Student: The target is a MobA-like NTP transferase domain-containing protein from Micrococcales: MPVDDGSVIRREYFALILAGGRSSRLHHTAPAPTPDKPLLRDSSGTLLEHSLRELSRWADVPSQRCVIVGPQDLPVPAGTTVTREDPPFSGPAAAIHAGLVAVGRLLSPQDDAGSRSEPWVYLTAADMPQSGPGFTALRKAVESTEATVDAAVGIDDHHWQPLLSLVRWSAALQAFGPDSAGASIRSRLSKLNLVEAPIPHAAGADVDTWEDAVTLGFTSVTGEEDS

The starting binder is a nanobody, numbered sequentially along its chain: EVQVVESGGGLVQPGGSLRLSCAASGFTFSFSDSLIGWYRQAPGNQHERVAIINSGGYTIYPDSVKGRFTISRDNAKNTGYLQMNSLKSEDTAVYYCATWLFQRPWGAYDYWGQGTQVTVSS

Computed backbone of the complex, before any changes:
């Protein structure tokens, strides 16, 4: 249990956002050429911008503590870290490995008494624009459980939602090691001491095809400029 | 090309100490921006993270070595170190240094050494 001689263990929360997939299903189903999924937009912004706002609003994770795994030219707020798995397109577990290493760069030393805060990382993707309540459920599960857990994985109707997870950075770095190319996220999360966190169904609603984009309202174009 | 070379392994009695070194060379960007880690692998087991240190001095250790092992770095020498004290037979393994170099425009590049054997035996 994280409480030590009357001190409450402070968790420091980061986010790791997968935004580097090929978007093949979207492009195949769209009636005309479209941007890749993170850059699809509604009246309020891109899917990526929505994901960052959900993390800021619901998880209190500012962009300075966000790592985006995707193409170098993604438009991101100042202070946001962008990285990429090497080679590109090695699969989502390899992308998570690269992102966890980048989170490691962001960690600050604790006081001389040792580490009093533990880094935790939301694992998510830039294709779930309503994900915020999921982050709330994940944090509640981690903060209310026994001291030995390393992760919470979102669950909806008995199915894991691996890209709605909250993981202890050090345990995740071990589970998503350098041999992660081609591995599934589920297989790597299964190595962790985890709890399942029920999440609202809407939190996992994602854009994979053009029909999904229509349903969720992400079919706007920038019309007036080439942002 | 980037090279990472471990040294300092060997045979030691239980309770003894060893200091491993991890020398990095062949890169054109700053070692001081790197993340350095030590991992170990005993026969039949998966790699186990033993220590990580980032550029700002943040360190983390698993419970199995906490208090006995200390990671450090000397950026002027492009070298990381693992001081291993109070060694136990269960610390016997091949120890690997990993470095993660951050490069614009992207990514994080993993560089691993060939490993150095540590054997703790009476």
């Amino acid at each position: 249990m994280p409480v030590d001689d009357g001190s409450v263990i402070r968790r420091e929360y980061f986010a790791l956002i997968l935004a580097g997939g090929r978007s093949s299903r979207l492009h195949h189903t769209a009636p005309a050429p479209t941007p890749d999924k993170p850059l699809l937009r509604d009246s309020s912004g891109t899917l990526l911008e929505h994901s960052l706002r959900e993390l800021s609003r619901w998880a209190d994770v500012p962009s300075q503590r966000c790592v985006i795994v995707g193409p170098q030219d993604l438009p991101v707020p100042a202070g946001t870290t962008v990285t990429r798995e090497d080679p590109p397109f090695s699969g989502p577990a390899a992308a998570i490995h690269a992102g966890l290493v980048a989170v490691g760069r962001l960690l600050s030393p604790q006081d001389d008494a040792g580490s009093r805060s533990e880094p935790w990382v939301y694992l998510t993707a830039a294709d779930m624009p309503q994900s915020g309540p999921g982050f709330t459920a994940l944090r509640k599960a981690v903060e209310s459980t026994e001291a030995t857990v390393d992760a919470a994985v979102g669950i909806d109707d008995h199915h894991w939602q691996p890209l709605l997870s909250l993981v202890r950075w050090s345990a995740a770095l071990q589970a998503f090691g350098p041999d992660s190319a081609g591995a599934s996220i589920r297989s790597r999360l299964s190595k962790l001491n985890l709890v399942e966190a029920p999440i609202p169904h809407a939190a996992g609603a994602d854009v994979d095809t053009w029909e999904d984009a229509v349903t969720l309202g992400f079919t706007s174009v920038t019309g007036e400029e080439d942002s | 090309e980037v090279q990472v070379v471990e040294s300092g392994g060997g045979l030691v009695q239980p309770g003894g100490s060893l200091r491993l070194s991890c020398a990095a060379s062949g890169f054109t960007f700053s070692f001081s921006d790197s993340l350095i880690g030590w991992y170990r692998q005993a026969p039949g087991n998966q790699h186990e993270r033993v220590a990580i240190i980032n550029s700002g001095g943040y360190t983390i250790y698993p419970d199995s070595v906490k208090g006995r092992f200390t990671i450090s770095r000397d950026n002027a020498k492009n070298t990381g170190y693992l001081q291993m004290n109070s060694l136990k037979s269960e610390d016997t393994a091949v120890y690997y240094c990993a470095t993660w170099l951050f490069q614009r425009p992207w990514g994080a590049y993993d560089y691993w050494g060939q490993g150095t054997q540590v054997t703790v035996s009476s």

Tutor: All structures and binding outcomes here are computed predictions, not measurements.

Student: The binder's Asn54, in CDR2, hydrogen-bonds to the backbone of target Gly104 and Leu107. Quick check on Asn54Thr: gain, loss, or wash?

Tutor: A large predicted loss. No reliable pose emerges, perhaps because the shorter threonine cannot reproduce those bonds.

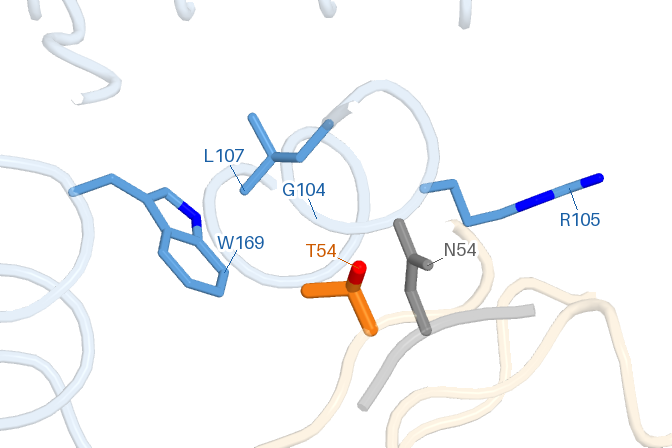
Asn54Thr, with the old side chain gray, the new one orange, and target Gly104, Arg105, Leu107 and Trp169 blue. The close-ups each come from a single predicted structure, whose polar contacts are dashed; the text goes by what most predictions agree on, which may be fewer bonds.

Student: Tyr109 in CDR3 rests against target Asp86. Tyr109Lys would impair recognition. True?

Tutor: Not true; predicted recognition improves, making this the running best. Lysine only grazes Asp86, though their opposite charges may help.

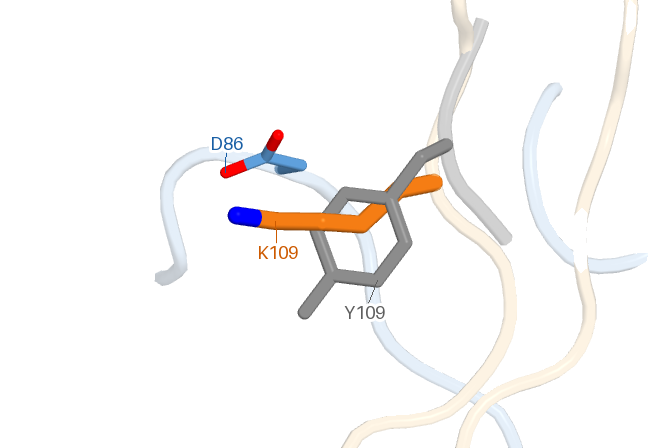
Tyr109Lys beside target Asp86.

Student: With Lys109 in place, Asn54 still makes its backbone bonds. Does Asn54Thr now improve binding, or is it a liability?

Tutor: A predicted liability, so asparagine stays. Threonine leans on target Trp169 instead. Other contacts rearrange: binder Tyr58 gains a bond to the target's Ser117 backbone, while contacts with target Leu173, Gln174 and Pro178 are lost.

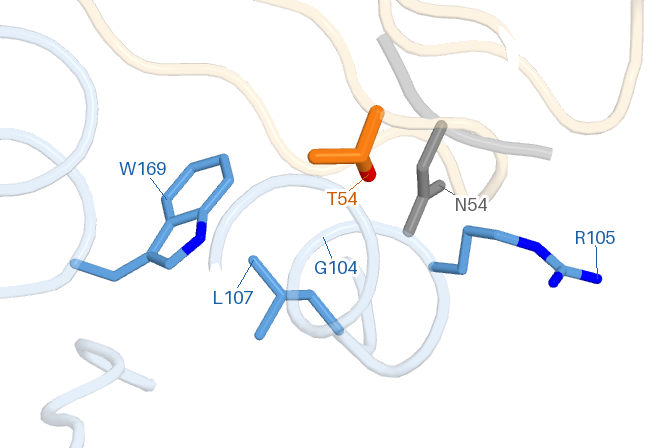
Asn54Thr near target Gly104, Arg105, Leu107 and Trp169.

Student: Pro105 in CDR3 touches target Gln72. How does Pro105Gly affect the bound state?

Tutor: The modelled bound state is about as stable, and proline stays. Glycine makes no lasting contact, suggesting that touch contributes little.

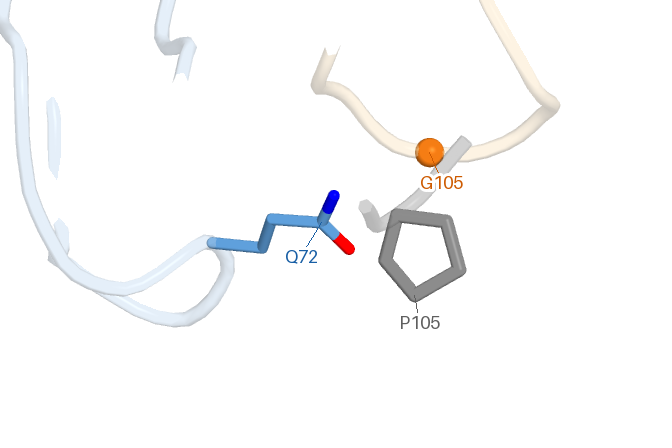
Pro105Gly beside target Gln72.

Student: True or false: Asn54Ile, replacing the binder's link to the Gly104 and Leu107 backbone, would boost affinity.

Tutor: False; predicted affinity falls sharply, with no dependable pose. Isoleucine's side chain cannot hydrogen-bond, which may be the trouble.

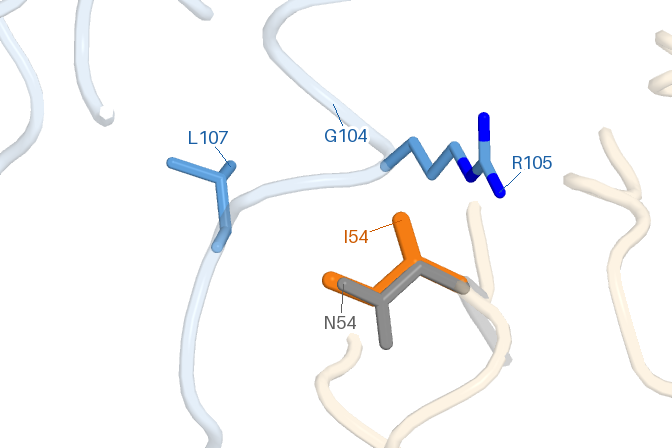
Asn54Ile laid onto the earlier design's pose, with target Gly104, Arg105 and Leu107.

Student: Might Asn54Val, at that same backbone contact, make this a weaker binder?

Tutor: Yes, far weaker in the prediction, and its placement is uncertain. Valine is smaller than isoleucine, so trimming bulk apparently offers no rescue.

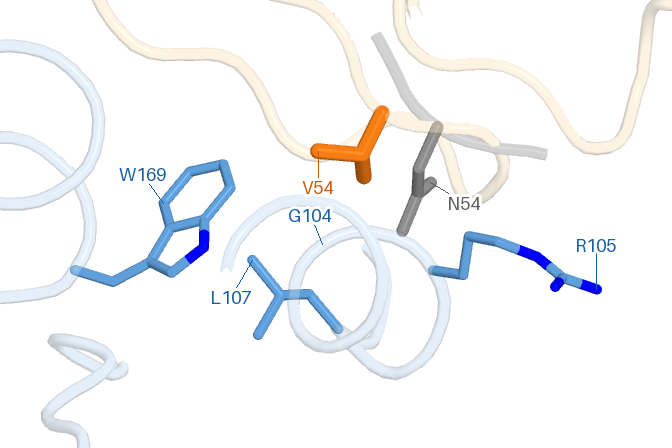
Asn54Val near target Gly104, Arg105, Leu107 and Trp169.

Student: Phe102 in CDR3 lies against Val101, Ala102 and Arg105 on a target helix. Phe102Val: gain, loss, or wash?

Tutor: A predicted wash, so phenylalanine stays. Valine retains only Arg105, and binder Tyr58 loses target Pro109. The aromatic ring seems dispensable here.

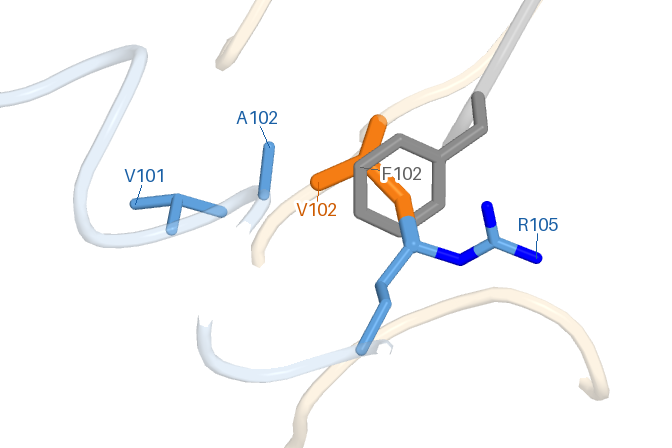
Phe102Val with target Val101, Ala102 and Arg105.

Student: Asn54Gly removes the binder's backbone-bonding side chain altogether. It would impair recognition. True?

Tutor: True, predicted recognition suffers badly, with no convincing pose. Since even glycine fares poorly, crowding alone is unlikely to explain the losses here.

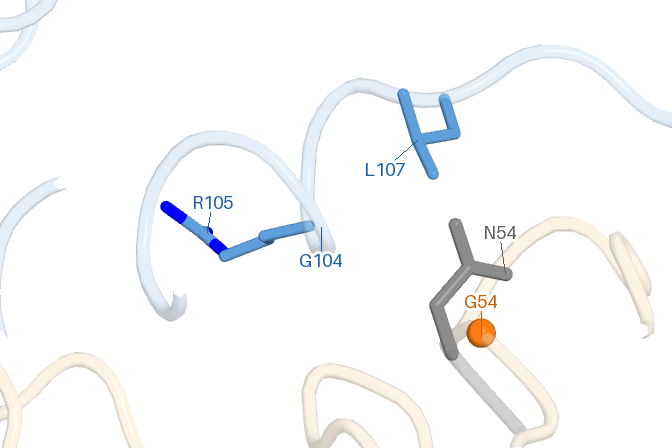
Asn54Gly near target Gly104, Arg105 and Leu107.

Student: Trp106 in CDR3 has a backbone hydrogen bond with target Gln72. Is Trp106Asn an improvement or a liability?

Tutor: Neither; it is predicted to be neutral, and tryptophan stays. Asparagine merely brushes target Gln72 and Arg84, so that bond probably matters little.

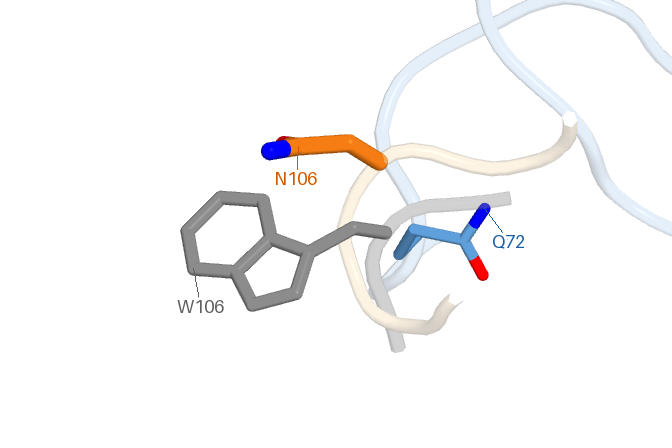
Trp106Asn beside target Gln72.

Student: Leu35 in CDR1 sits against the target helix at Val101 and Gly104. What does Leu35Ser do to the bound state?

Tutor: The modelled bound state is greatly destabilised, leaving no trustworthy pose. Small, polar serine probably cannot replace leucine's hydrophobic cover.

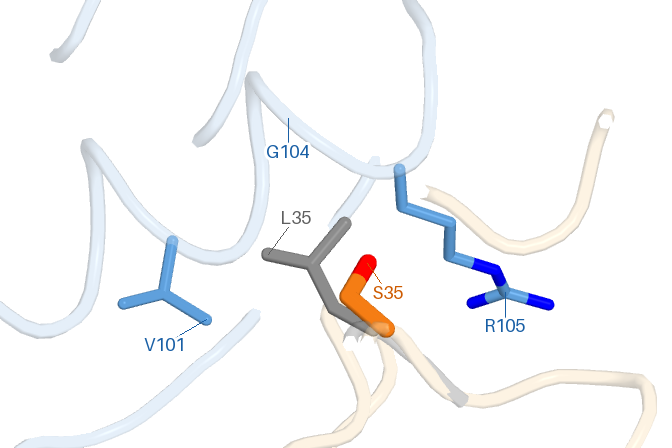
Leu35Ser laid onto the earlier design's pose, with target Val101, Gly104 and Arg105.

Student: Tyr58 in CDR2 spans target Leu107, Ser108, Pro109 and Pro119. True or false: Tyr58Asn would raise affinity.

Tutor: False; computed affinity drops steeply, and the binder has no clear placement. This largely nonpolar patch likely needs the ring's broad surface.

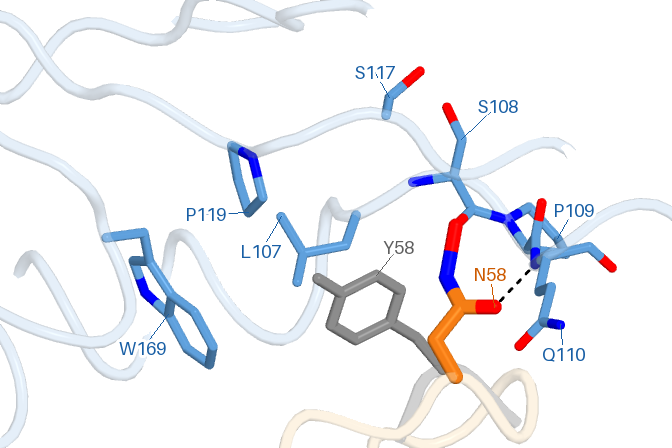
Tyr58Asn with target Leu107, Ser108, Pro109, Gln110, Ser117, Pro119 and Trp169.

Student: Asp110 in CDR3 hydrogen-bonds to target His97. I wonder whether Asp110Phe weakens binding.

Tutor: It is predicted to strengthen it, in fact, and joins Lys109 in the running best. Phenylalanine takes over target Pro178 from binder Trp112. Binder Trp100 now touches and hydrogen-bonds to His97, and Lys109 settles against Asp86. The benefit may come from new nonpolar packing while His97 keeps a partner.

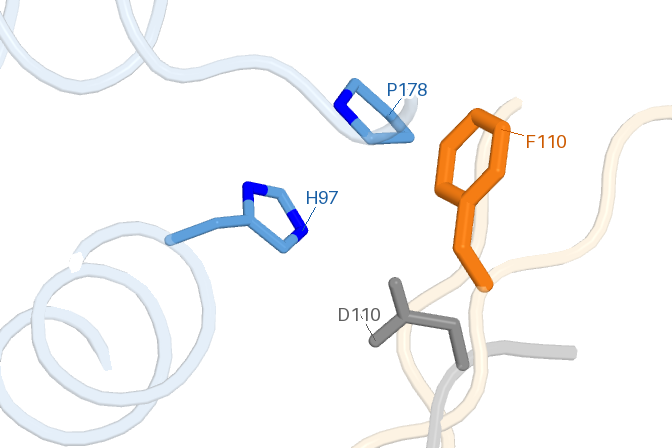
Asp110Phe with target His97 and Pro178.

Student: This step pairs Asn54Thr with Pro105Gly. Binder Asn54 still bonds to the target backbone, while Pro105 now has no stable contact. Gain, loss, or wash?

Tutor: A predicted gain, and both carry forward. Thr54 nestles against target Gly104 and Trp169, while Gly105 skims Gln72. Binder Tyr58 reaches Trp169, and Trp106 gains a backbone bond with target Thr83. In the framework, Arg49 gains a hydrogen bond to target Gln174 but loses its packing against Ser170, and His47 loses its backbone bond with Gln174.

Neither substitution helps alone in the earlier designs, which lack Phe110, so neither gets individual credit. The pairing or the changed background could be responsible.

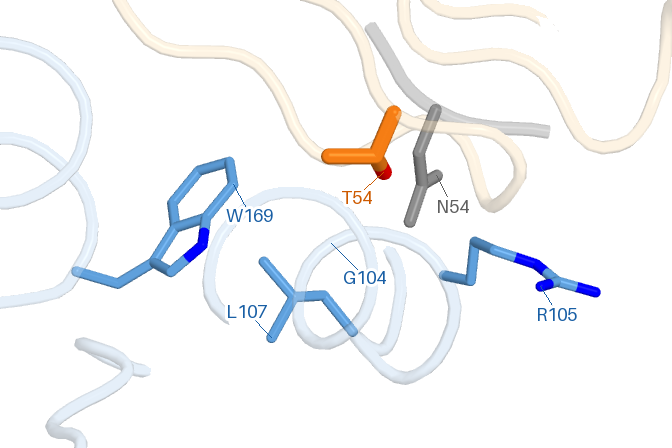
Asn54Thr in the paired substitution, with target Gly104, Arg105, Leu107 and Trp169.

Student: Ser55 in CDR2 lightly touches target Gly104 and Arg105. Ser55Glu would impair recognition. True?

Tutor: True, predicted recognition is severely impaired. Glutamate forms a salt bridge with Arg105, but binder Trp106 loses its backbone bond with Thr83. Fitting the longer, charged side chain may be costly, though the contacts do not fully explain so large a loss.

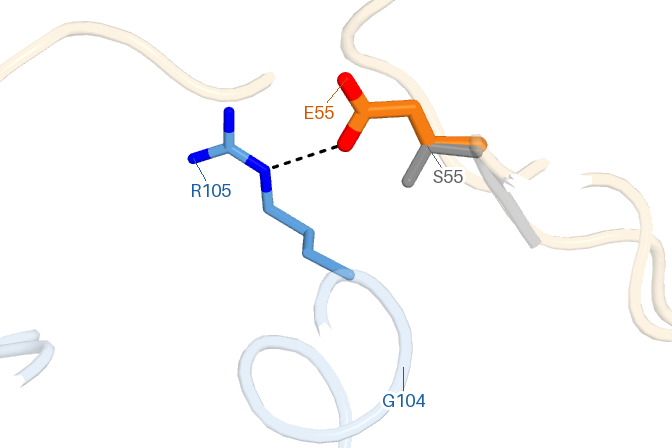
Ser55Glu beside target Gly104 and Arg105.

Student: Binder Thr54 rests on target Gly104 and Trp169. Does Thr54Leu improve binding, or is it a liability?

Tutor: A major predicted liability, with no credible pose, so threonine stays. Leucine is larger and lacks the polar group this position seems to prefer.

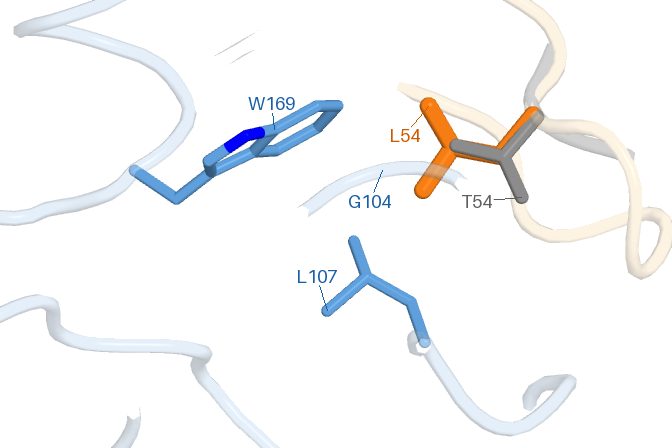
Thr54Leu laid onto the earlier design's pose, with target Gly104, Leu107 and Trp169.

Student: Gly107 in CDR3 just reaches target Thr83 and Arg84. How would you characterise the impact of Gly107Ser on the bound state?

Tutor: The modelled bound state is stabilised, and serine is kept. It hydrogen-bonds to the Arg84 backbone. Binder Gly105 gains a backbone bond with target Arg105, and Trp106 shifts its packing from target Gln72 and Arg84 to Thr81 and Ala102. The added hydroxyl plausibly anchors the loop.

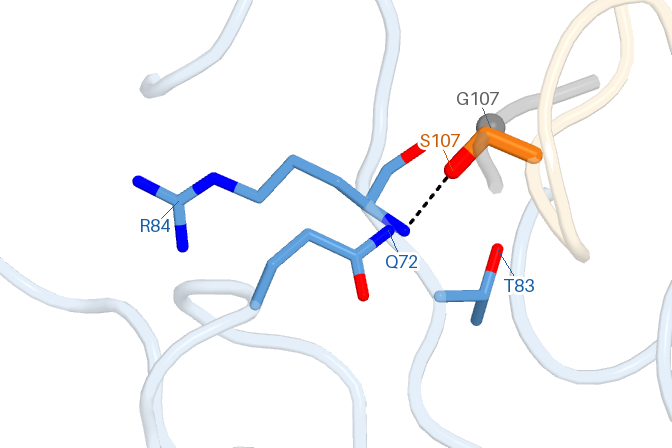
Gly107Ser with target Gln72, Thr83 and Arg84.

Student: Which design is best overall?

Tutor: The one carrying Asn54Thr, Pro105Gly, Gly107Ser, Tyr109Lys and Asp110Phe, predicted to bind far better than the start: EVQVVESGGGLVQPGGSLRLSCAASGFTFSFSDSLIGWYRQAPGNQHERVAIITSGGYTIYPDSVKGRFTISRDNAKNTGYLQMNSLKSEDTAVYYCATWLFQRGWSAKFYWGQGTQVTVSS

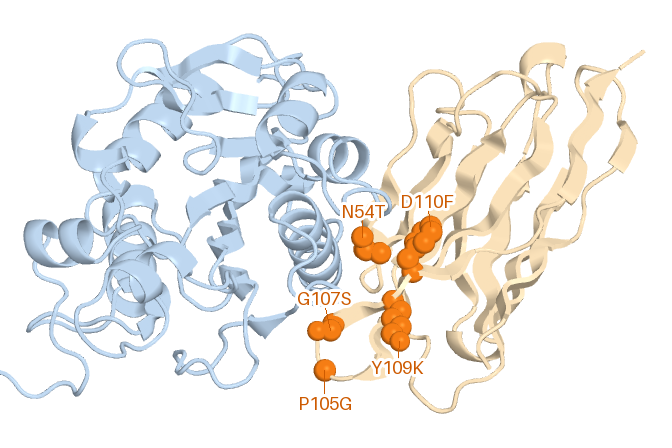
The final complex, with the target pale blue, the binder pale orange and side chains that differ from the start as orange spheres.

Student: What does this target want from a binder?

Tutor: The predictions favor hydrophobic and aromatic packing: binder Leu35 on target Val101, Tyr58 on Leu107, Pro119 and Trp169, and Phe110 on Pro178, with Trp100 bonding to His97. In CDR3 they also favor a small hydrogen-bond donor at 107 and lysine over tyrosine at 109. Binder positions 102 and 106 tolerate smaller residues, at least in the earlier design.

At binder position 54 they favor a compact polar side chain: asparagine, or threonine when accompanied by Gly105 and Phe110. They argue against glycine or purely aliphatic residues there, against small polar replacements at 35 and 58, and against glutamate at 55, despite its salt bridge.